# Reading the interface between a minibinder and dUTPase

The target is dUTPase: MDLSKLFDMQRELDERIEKQHPRQPDDRRIYSKLLALLVEIGELANETRCFKFWSNKGPSSKAKILEEGADVLHFLLSIGNEIHVKPSVEIIPITKISLDAQFLALYDQARLANIKEQWEWTFNLYVGLMETLGFTWDEVEAAYMRKNAVNHHRQESGY

The starting minibinder, 89 residues long, is: GLSEEEKRIGSNLLIALILAYVGMRKAADDDDDDDDEEYAQHKAQFVSAAKSAYRRFLKDDPAFDEDDFENLDDAEINAFLQRLFELLQ

This is the structural model for those sequences.
Amino acid sequence: MDLSKLFDMQRELDERIEKQHPRQPDDRRIYSKLLALLVEIGELANETRCFKFWSNKGPSSKAKILEEGADVLHFLLSIGNEIHVKPSVEIIPITKISLDAQFLALYDQARLANIKEQWEWTFNLYVGLMETLGFTWDEVEAAYMRKNAVNHHRQESGY
Amino acid sequence: GLSEEEKRIGSNLLIALILAYVGMRKAADDDDDDDDEEYAQHKAQFVSAAKSAYRRFLKDDPAFDEDDFENLDDAEINAFLQRLFELLQ
Repeated sequence: MDLSKLFDMQRELDERIEKQHPRQPDDRRIYSKLLALLVEIGELANETRCFKFWSNKGPSSKAKILEEGADVLHFLLSIGNEIHVKPSVEIIPITKISLDAQFLALYDQARLANIKEQWEWTFNLYVGLMETLGFTWDEVEAAYMRKNAVNHHRQESGY
Repeated sequence: GLSEEEKRIGSNLLIALILAYVGMRKAADDDDDDDDEEYAQHKAQFVSAAKSAYRRFLKDDPAFDEDDFENLDDAEINAFLQRLFELLQ
């Protein structure tokens, strides 16, 4: 899988953000991106409700789940650019026996996704997760592109 | 620095904190159903995990007080998560 287009789109967005929010000399923005990644994984997990064994509520709509999945991809691409992941990285989707196990495996790698090997594991687990949730890569990529366009524009809602 | 076992324990607590916090926010945004009960369950999970993380990693840090975890706002929660995450690196 060639991620060149997605990395380029994310780089352009990140450069805009950098211009509007310049780093301080001692800035540890990579750790802020990692924590944000962990939070977005939690948002996605919460929309699936897979870990809420005490509740009878079902998961959120497919559209809402896909939207949160695109937010996870945003931070994965941003971190990948920061650590200079090659666009030609081989992606091998990895799935676990349950959604709970999938999210736990994802968290285990994502907390270290500033390290290239762990980033690659995280991305493989993310693609596996989205496939398990019933999304094709084309759907995930399209959702990312829509979200990226909204992030570039100052549209407040429904852009 | 922290041992590998301490990092593993802290990382598990961080995951529990994140899931509880995002669950609190989701329950607070819902306007029907069992929102109050679900919020209370997530809040209790957050406070319990936060006190555990505090006792293990932050008891000597004057920025934090164990008695405050029941009443943190979003900015304070985010600062706490950031601090714990940085310690685990």

The site on the target is largely helical. Y31, L34, L35, L38, V39 and Y107 offer a hydrophobic surface that continues past G42 to F51. Beside it lie the polar E43, N46 and E47, and a loop carrying W54 and the positively charged R49, K52 and K57.

The binder's first helix lays I15, I18, L19 and V22 across the middle of this site. Its second helix meets the target's loop, and its third covers target Y31 and L35.

Nothing here is measured in a lab: the structures are predicted, and each effect is judged from the modelled interface. Each step mutates the current lead, the best design so far, and is compared with it. Mutations always belong to the binder.

## The first helix and its surroundings

In the L19->I variant, the predicted bond with the target is weaker than in the starting design. L19, on the first helix, rests against target G42 and F51. Isoleucine has the same volume but branches closer to the backbone, which may suit this spot poorly. The variant cannot be placed reliably, so that remains an inference, and leucine stays.

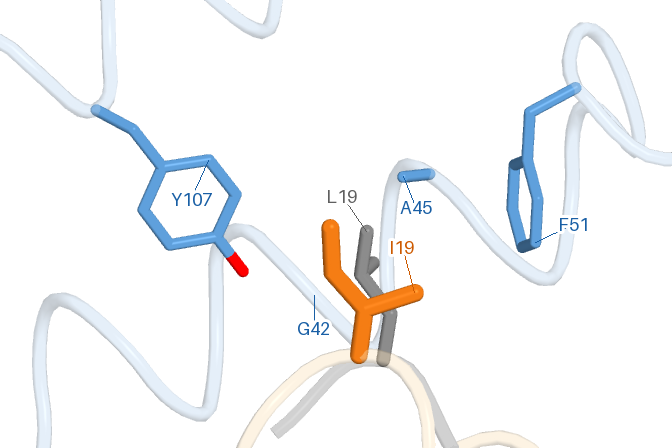
L19->I near target G42, A45, F51 and Y107, with the old side chain in gray, the new one in orange and target residues in blue. The close-ups each come from a single predicted structure, whose polar contacts are dashed; the text follows the consensus of the predictions, so the two can differ.

The D33->Y variant is predicted to be about as good a binder as the current lead. Neither aspartate nor tyrosine at this second-helix position makes a lasting contact with the target, which probably explains why so different a side chain matters so little. The mutation is set aside.

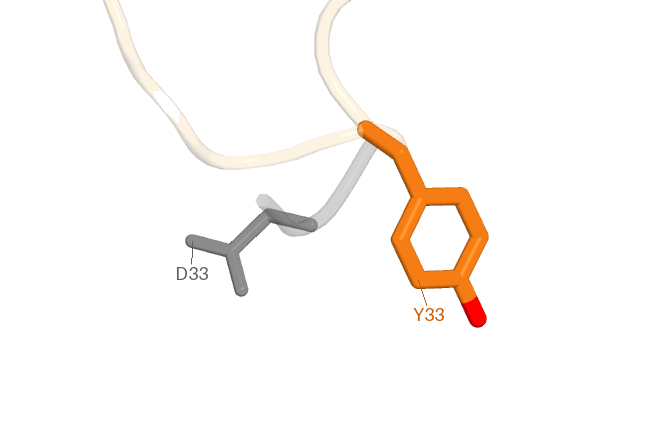
D33->Y, with the old binder laid onto the new pose and no target residue near enough to draw.

According to the structural model, R25->D with L81->Y greatly decreases binding. In the current lead, R25 on the first helix forms a salt bridge with target E43, and L81 on the third grazes target L35. The variant has no trustworthy bound structure, and the loss cannot be assigned to either mutation. Both are dropped.

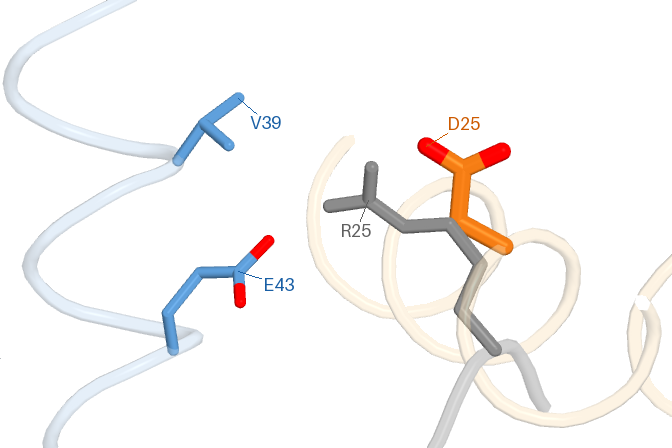
R25->D beside target V39 and E43.

## The third helix and the patch around target L35

With N78->F, the modelled bond is stronger than in the current lead. The asparagine has no steady partner, whereas phenylalanine lightly touches target L35 and V39. Binder L81 also settles against target L35, and binder Q41 against target W54. The ring plausibly extends the hydrophobic cover of this patch, and F78 is carried forward.

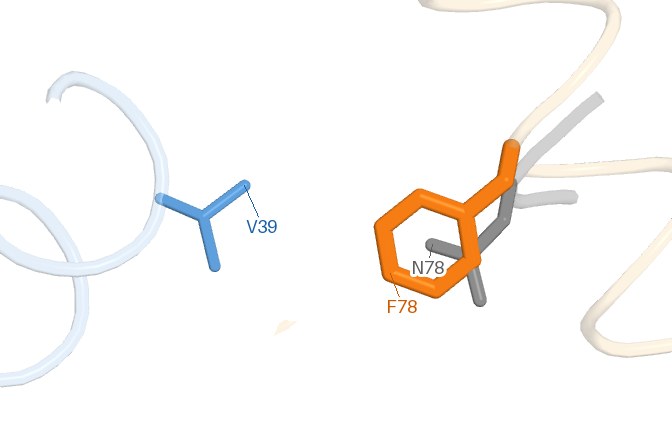
N78->F beside target V39.

The E86->M variant is computed to be a better binder than the current lead. Farther along the third helix, a glutamate with no stable target contact gives way to a methionine that lies against target Y31. A flexible, sulfur-containing side chain suits an aromatic ring, a likely source of the gain. M86 joins F78 in the current lead.

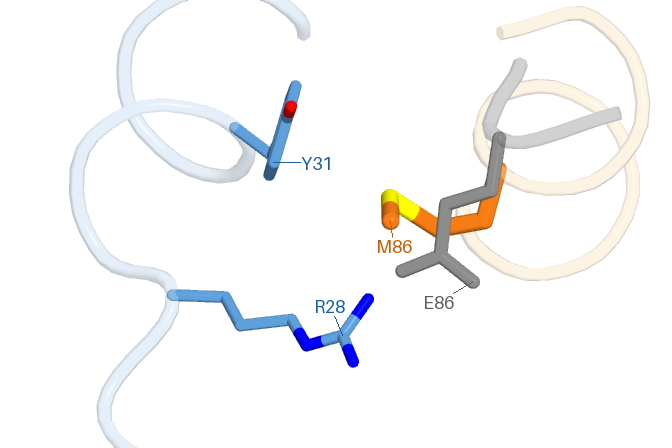
E86->M near target R28 and Y31.

## The central contacts and their polar rim

In the model, D29->E leaves binding essentially unaffected. This first-helix position has no regular contact with the target, and lengthening the acid by one carbon creates none. D29 remains.

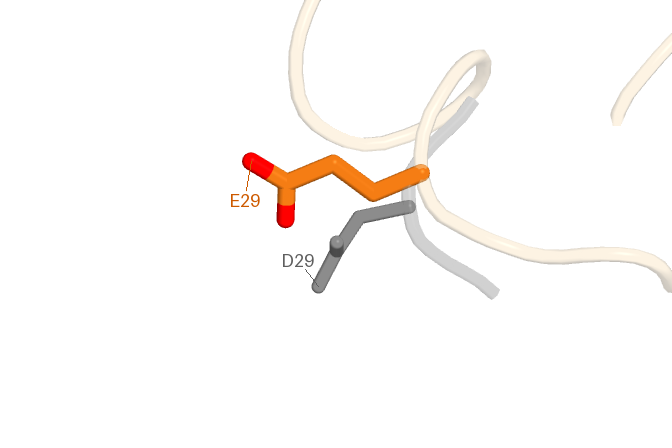
D29->E, with no target residue close enough to be shown.

In the variant combining L19->K and D30->E, the predicted bond is far weaker than in the current lead. Beforehand, binder L19 leans on target F51, and D30, in a binder loop, just reaches target K57. Afterwards the binder's placement is uncertain. Burying a lysine's charge in a hydrophobic spot is a plausible cost, though the step does not separate the mutations. Neither is kept.

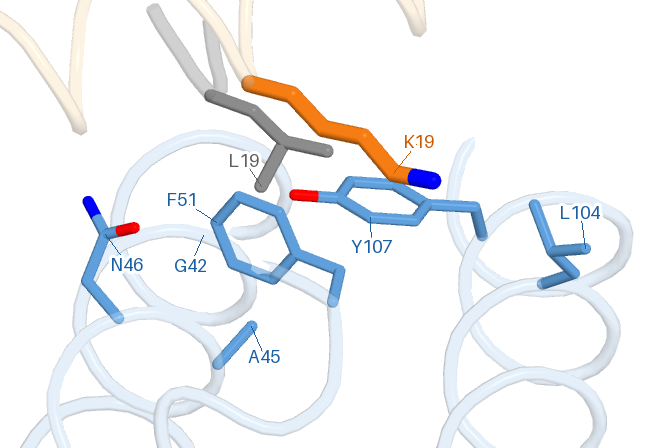
L19->K among target G42, A45, N46, F51, L104 and Y107.

R25->M with Q45->L gives a far worse predicted binder than the current lead. The salt bridge from binder R25 to target E43 becomes a glancing methionine contact. On the second helix, Q45 brushes target W54, while leucine there holds on to nothing. Neither hydrophobic replacement finds substantial packing, but the contacts do not establish why the loss is so large. The pair is discarded.

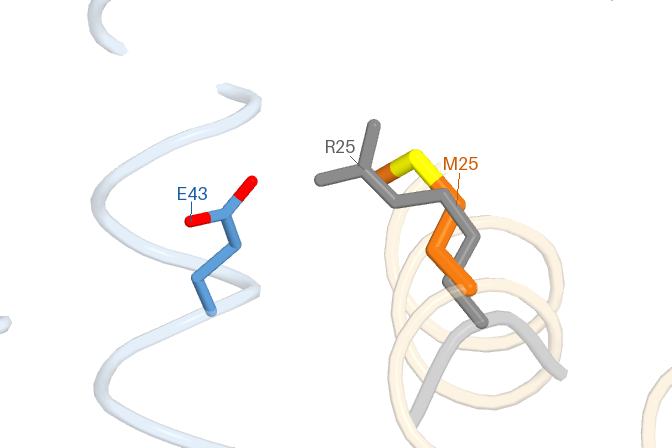
R25->M beside target E43.

According to the model, Q41->E decreases binding. On the second helix, glutamine lies against target W54, whereas glutamate hydrogen-bonds to it. That bond may not repay the lost packing and the cost of drawing a charge partly out of water. Q41 stays.

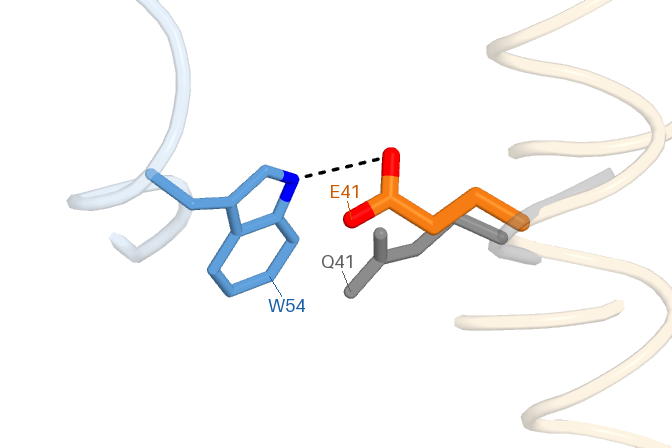
Q41->E beside target W54.

With I18->W, the computed bond is much weaker than in the current lead. I18, on the first helix, fits against target L38 and V39, and the tryptophan variant yields no dependable arrangement. Its large ring probably needs more room than this spot allows, and isoleucine is retained.

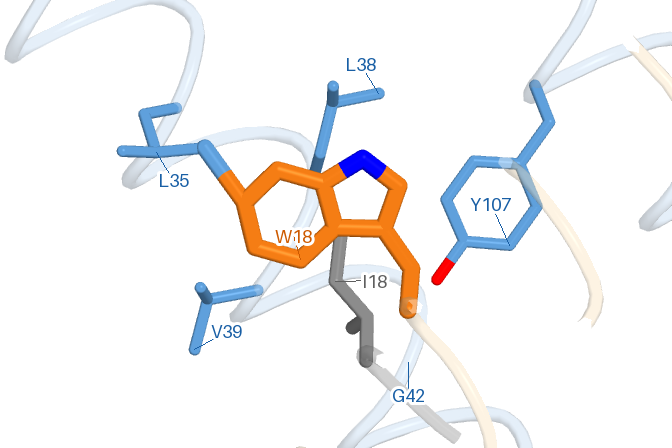
I18->W among target L35, L38, V39, G42 and Y107.

## Along the face of the first helix

The variant carrying S11->A and I15->V is predicted to be a better binder than the current lead. The partners are unchanged: binder position 11 meets target R111, and position 15 meets target Y107. Binder K26 also comes near the like-charged target K64, which would hardly help, so the contacts do not explain the gain. Alanine may steady the helix, or the smaller valine may fit more comfortably. Both are carried forward, with neither credited alone.

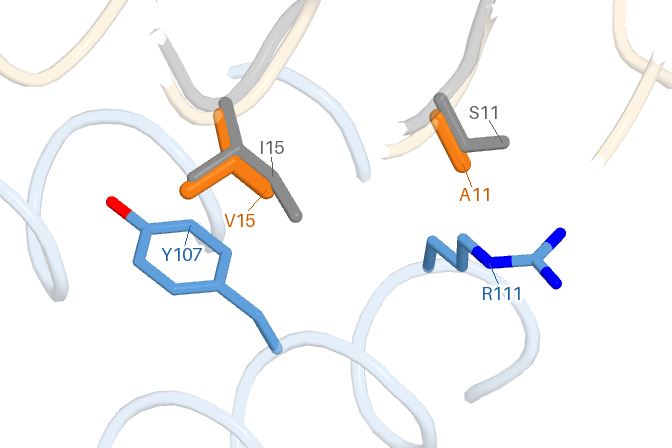
S11->A and I15->V beside target Y107 and R111.

The model indicates that A11->S with L19->I sharply decreases binding. The restored serine still touches target R111. Binder I19 keeps the contact with target F51, adds one with Y107 and makes a backbone hydrogen bond to N46, while binder D30 gains a salt bridge to target K57. However, packing is lost between binder K26 and target N46, and between binder H42 and target W54. New contacts need not mean a better fit. The result agrees with L19->I alone, although serine may contribute, and both mutations are dropped.

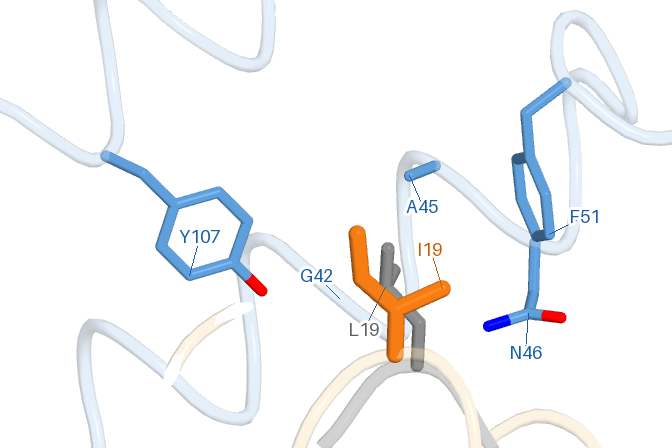
L19->I among target G42, A45, N46, F51 and Y107.

In the V22->A variant, the bond is expected to be weaker than in the current lead. Valine spans target G42, E43 and N46, but alanine no longer reaches N46. Among other shifts, binder L19 gains a backbone hydrogen bond to target N46, and binder H42 loses its packing against target W54. Valine's extra bulk seems useful beside a target glycine, which has no side chain to fill the space. V22 stays.

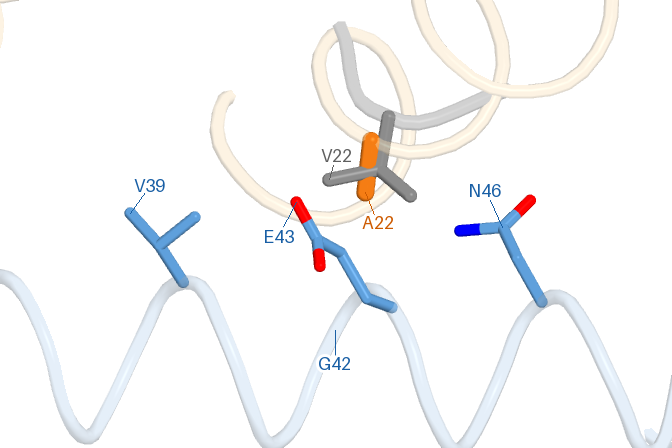
V22->A near target V39, G42, E43 and N46.

The R25->E variant is modelled as about as good a binder as the current lead. The salt bridge to target E43 disappears, and glutamate finds no steady replacement. Since even a charge reversal is tolerated, that bridge appears dispensable, perhaps because water competes well for exposed charges. The earlier losses involving position 25 may therefore owe more to L81->Y and Q45->L, or to aspartate and methionine in particular. With no gain, R25 remains.

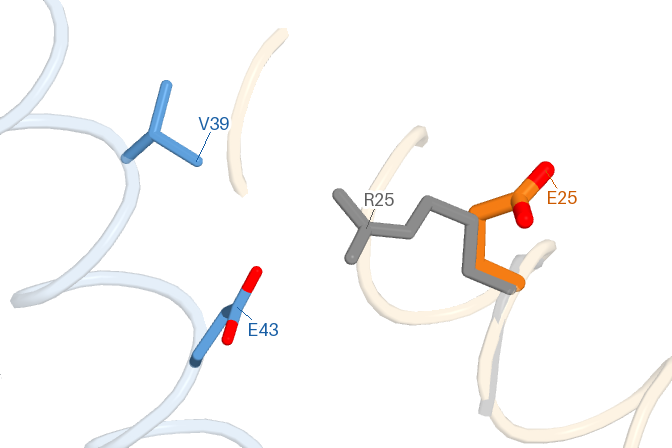
R25->E beside target V39 and E43.

In the prediction, I18->M greatly decreases binding. In the current lead, I18 rests on target L38, while methionine touches target L35, L38, V39 and Y107, and binder F78 gains packing against L35. This wider reach does not account for the loss. Taken with the tryptophan result, it suggests that isoleucine's compact, branched shape matters here, and I18 is kept.

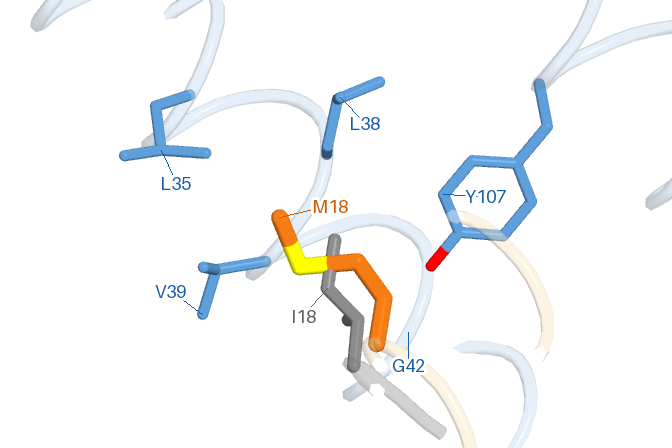
I18->M among target L35, L38, V39, G42 and Y107.

## The second helix and the target's basic loop

With H42->D, the predicted bond is stronger than in the current lead. Histidine hydrogen-bonds to target K52 and lies against W54, whereas aspartate forms a salt bridge with K52. Binder E38 gives up its own bridge to that lysine and gains a hydrogen bond to target S55. Binder K26 loses its contact with target N46, but also its closeness to the like-charged target K64. An additional acid plausibly complements this positive loop, and D42 enters the current lead.

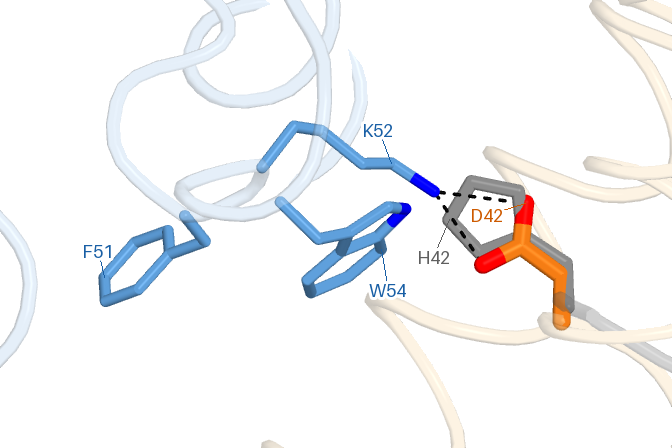
H42->D near target F51, K52 and W54.

## The third helix against target Y31 and L35

F78->Q with M86->E makes a far worse binder than the current lead in the model. Binder F78 sits against target L35 and M86 against target Y31, and neither polar replacement keeps a steady contact. Binder E38 also switches from target S55 back to K52. Uncovering the hydrophobic patch is the likely cost, and the pair is rejected.

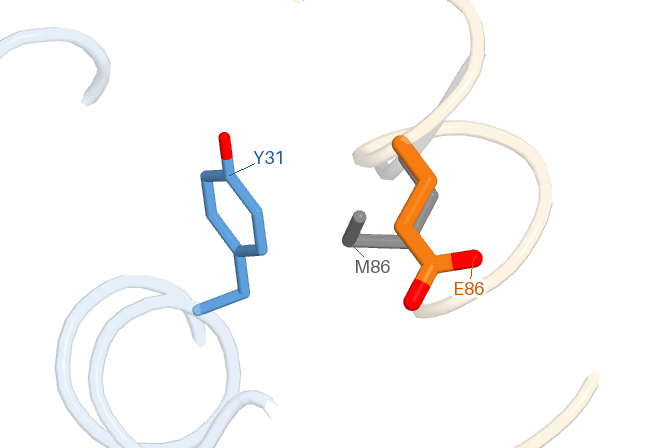
M86->E beside target Y31.

On its own, F78->Q is predicted to decrease binding. The contact with target L35 is again lost, although binder E38 regains its bridge to target K52. The drop is smaller than when M86 changes too, which suggests that both hydrophobic residues contribute. F78 stays.

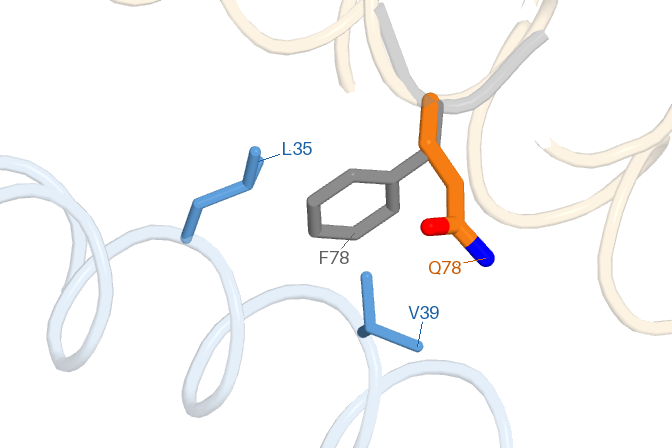
F78->Q beside target L35 and V39.

## The interface as a whole

The best design carries S11->A, I15->V, H42->D, N78->F and E86->M. It is predicted to bind far better than the starting design, and its interface is modelled with confidence.

Its sequence is: GLSEEEKRIGANLLVALILAYVGMRKAADDDDDDDDEEYAQDKAQFVSAAKSAYRRFLKDDPAFDEDDFENLDDAEIFAFLQRLFMLLQ

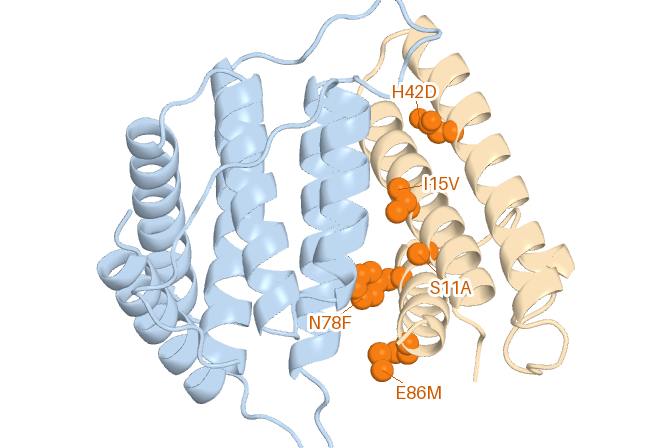
The final complex, with the target in pale blue, the binder in pale orange and the side chains that differ from the start as orange spheres.

On the binder's first helix, the predictions favor closely fitted hydrophobic side chains: isoleucine at 18 against target L38, leucine at 19 against F51, and valine at 22 over G42, E43 and N46. Alanine at 11 and valine at 15 are favored as a pair, facing target R111 and Y107. On the third helix, they favor phenylalanine at 78 and methionine at 86 to cover target L35 and Y31. Binder F85 also lies across this patch, though it is never varied.

Toward the target's loop, the predictions favor an acid at binder position 42 for target K52 and a neutral glutamine at 41 against target W54, with binder D35 and E38 pairing with target K57 and R49. The salt bridge from binder R25 appears optional, and the mutations tried at 29 and 33 offer nothing. The changes to avoid, by these predictions, are longer or bulkier side chains at 18, altered branching and probably charge at 19, a smaller residue at 22, and polar replacements at 78 and 86.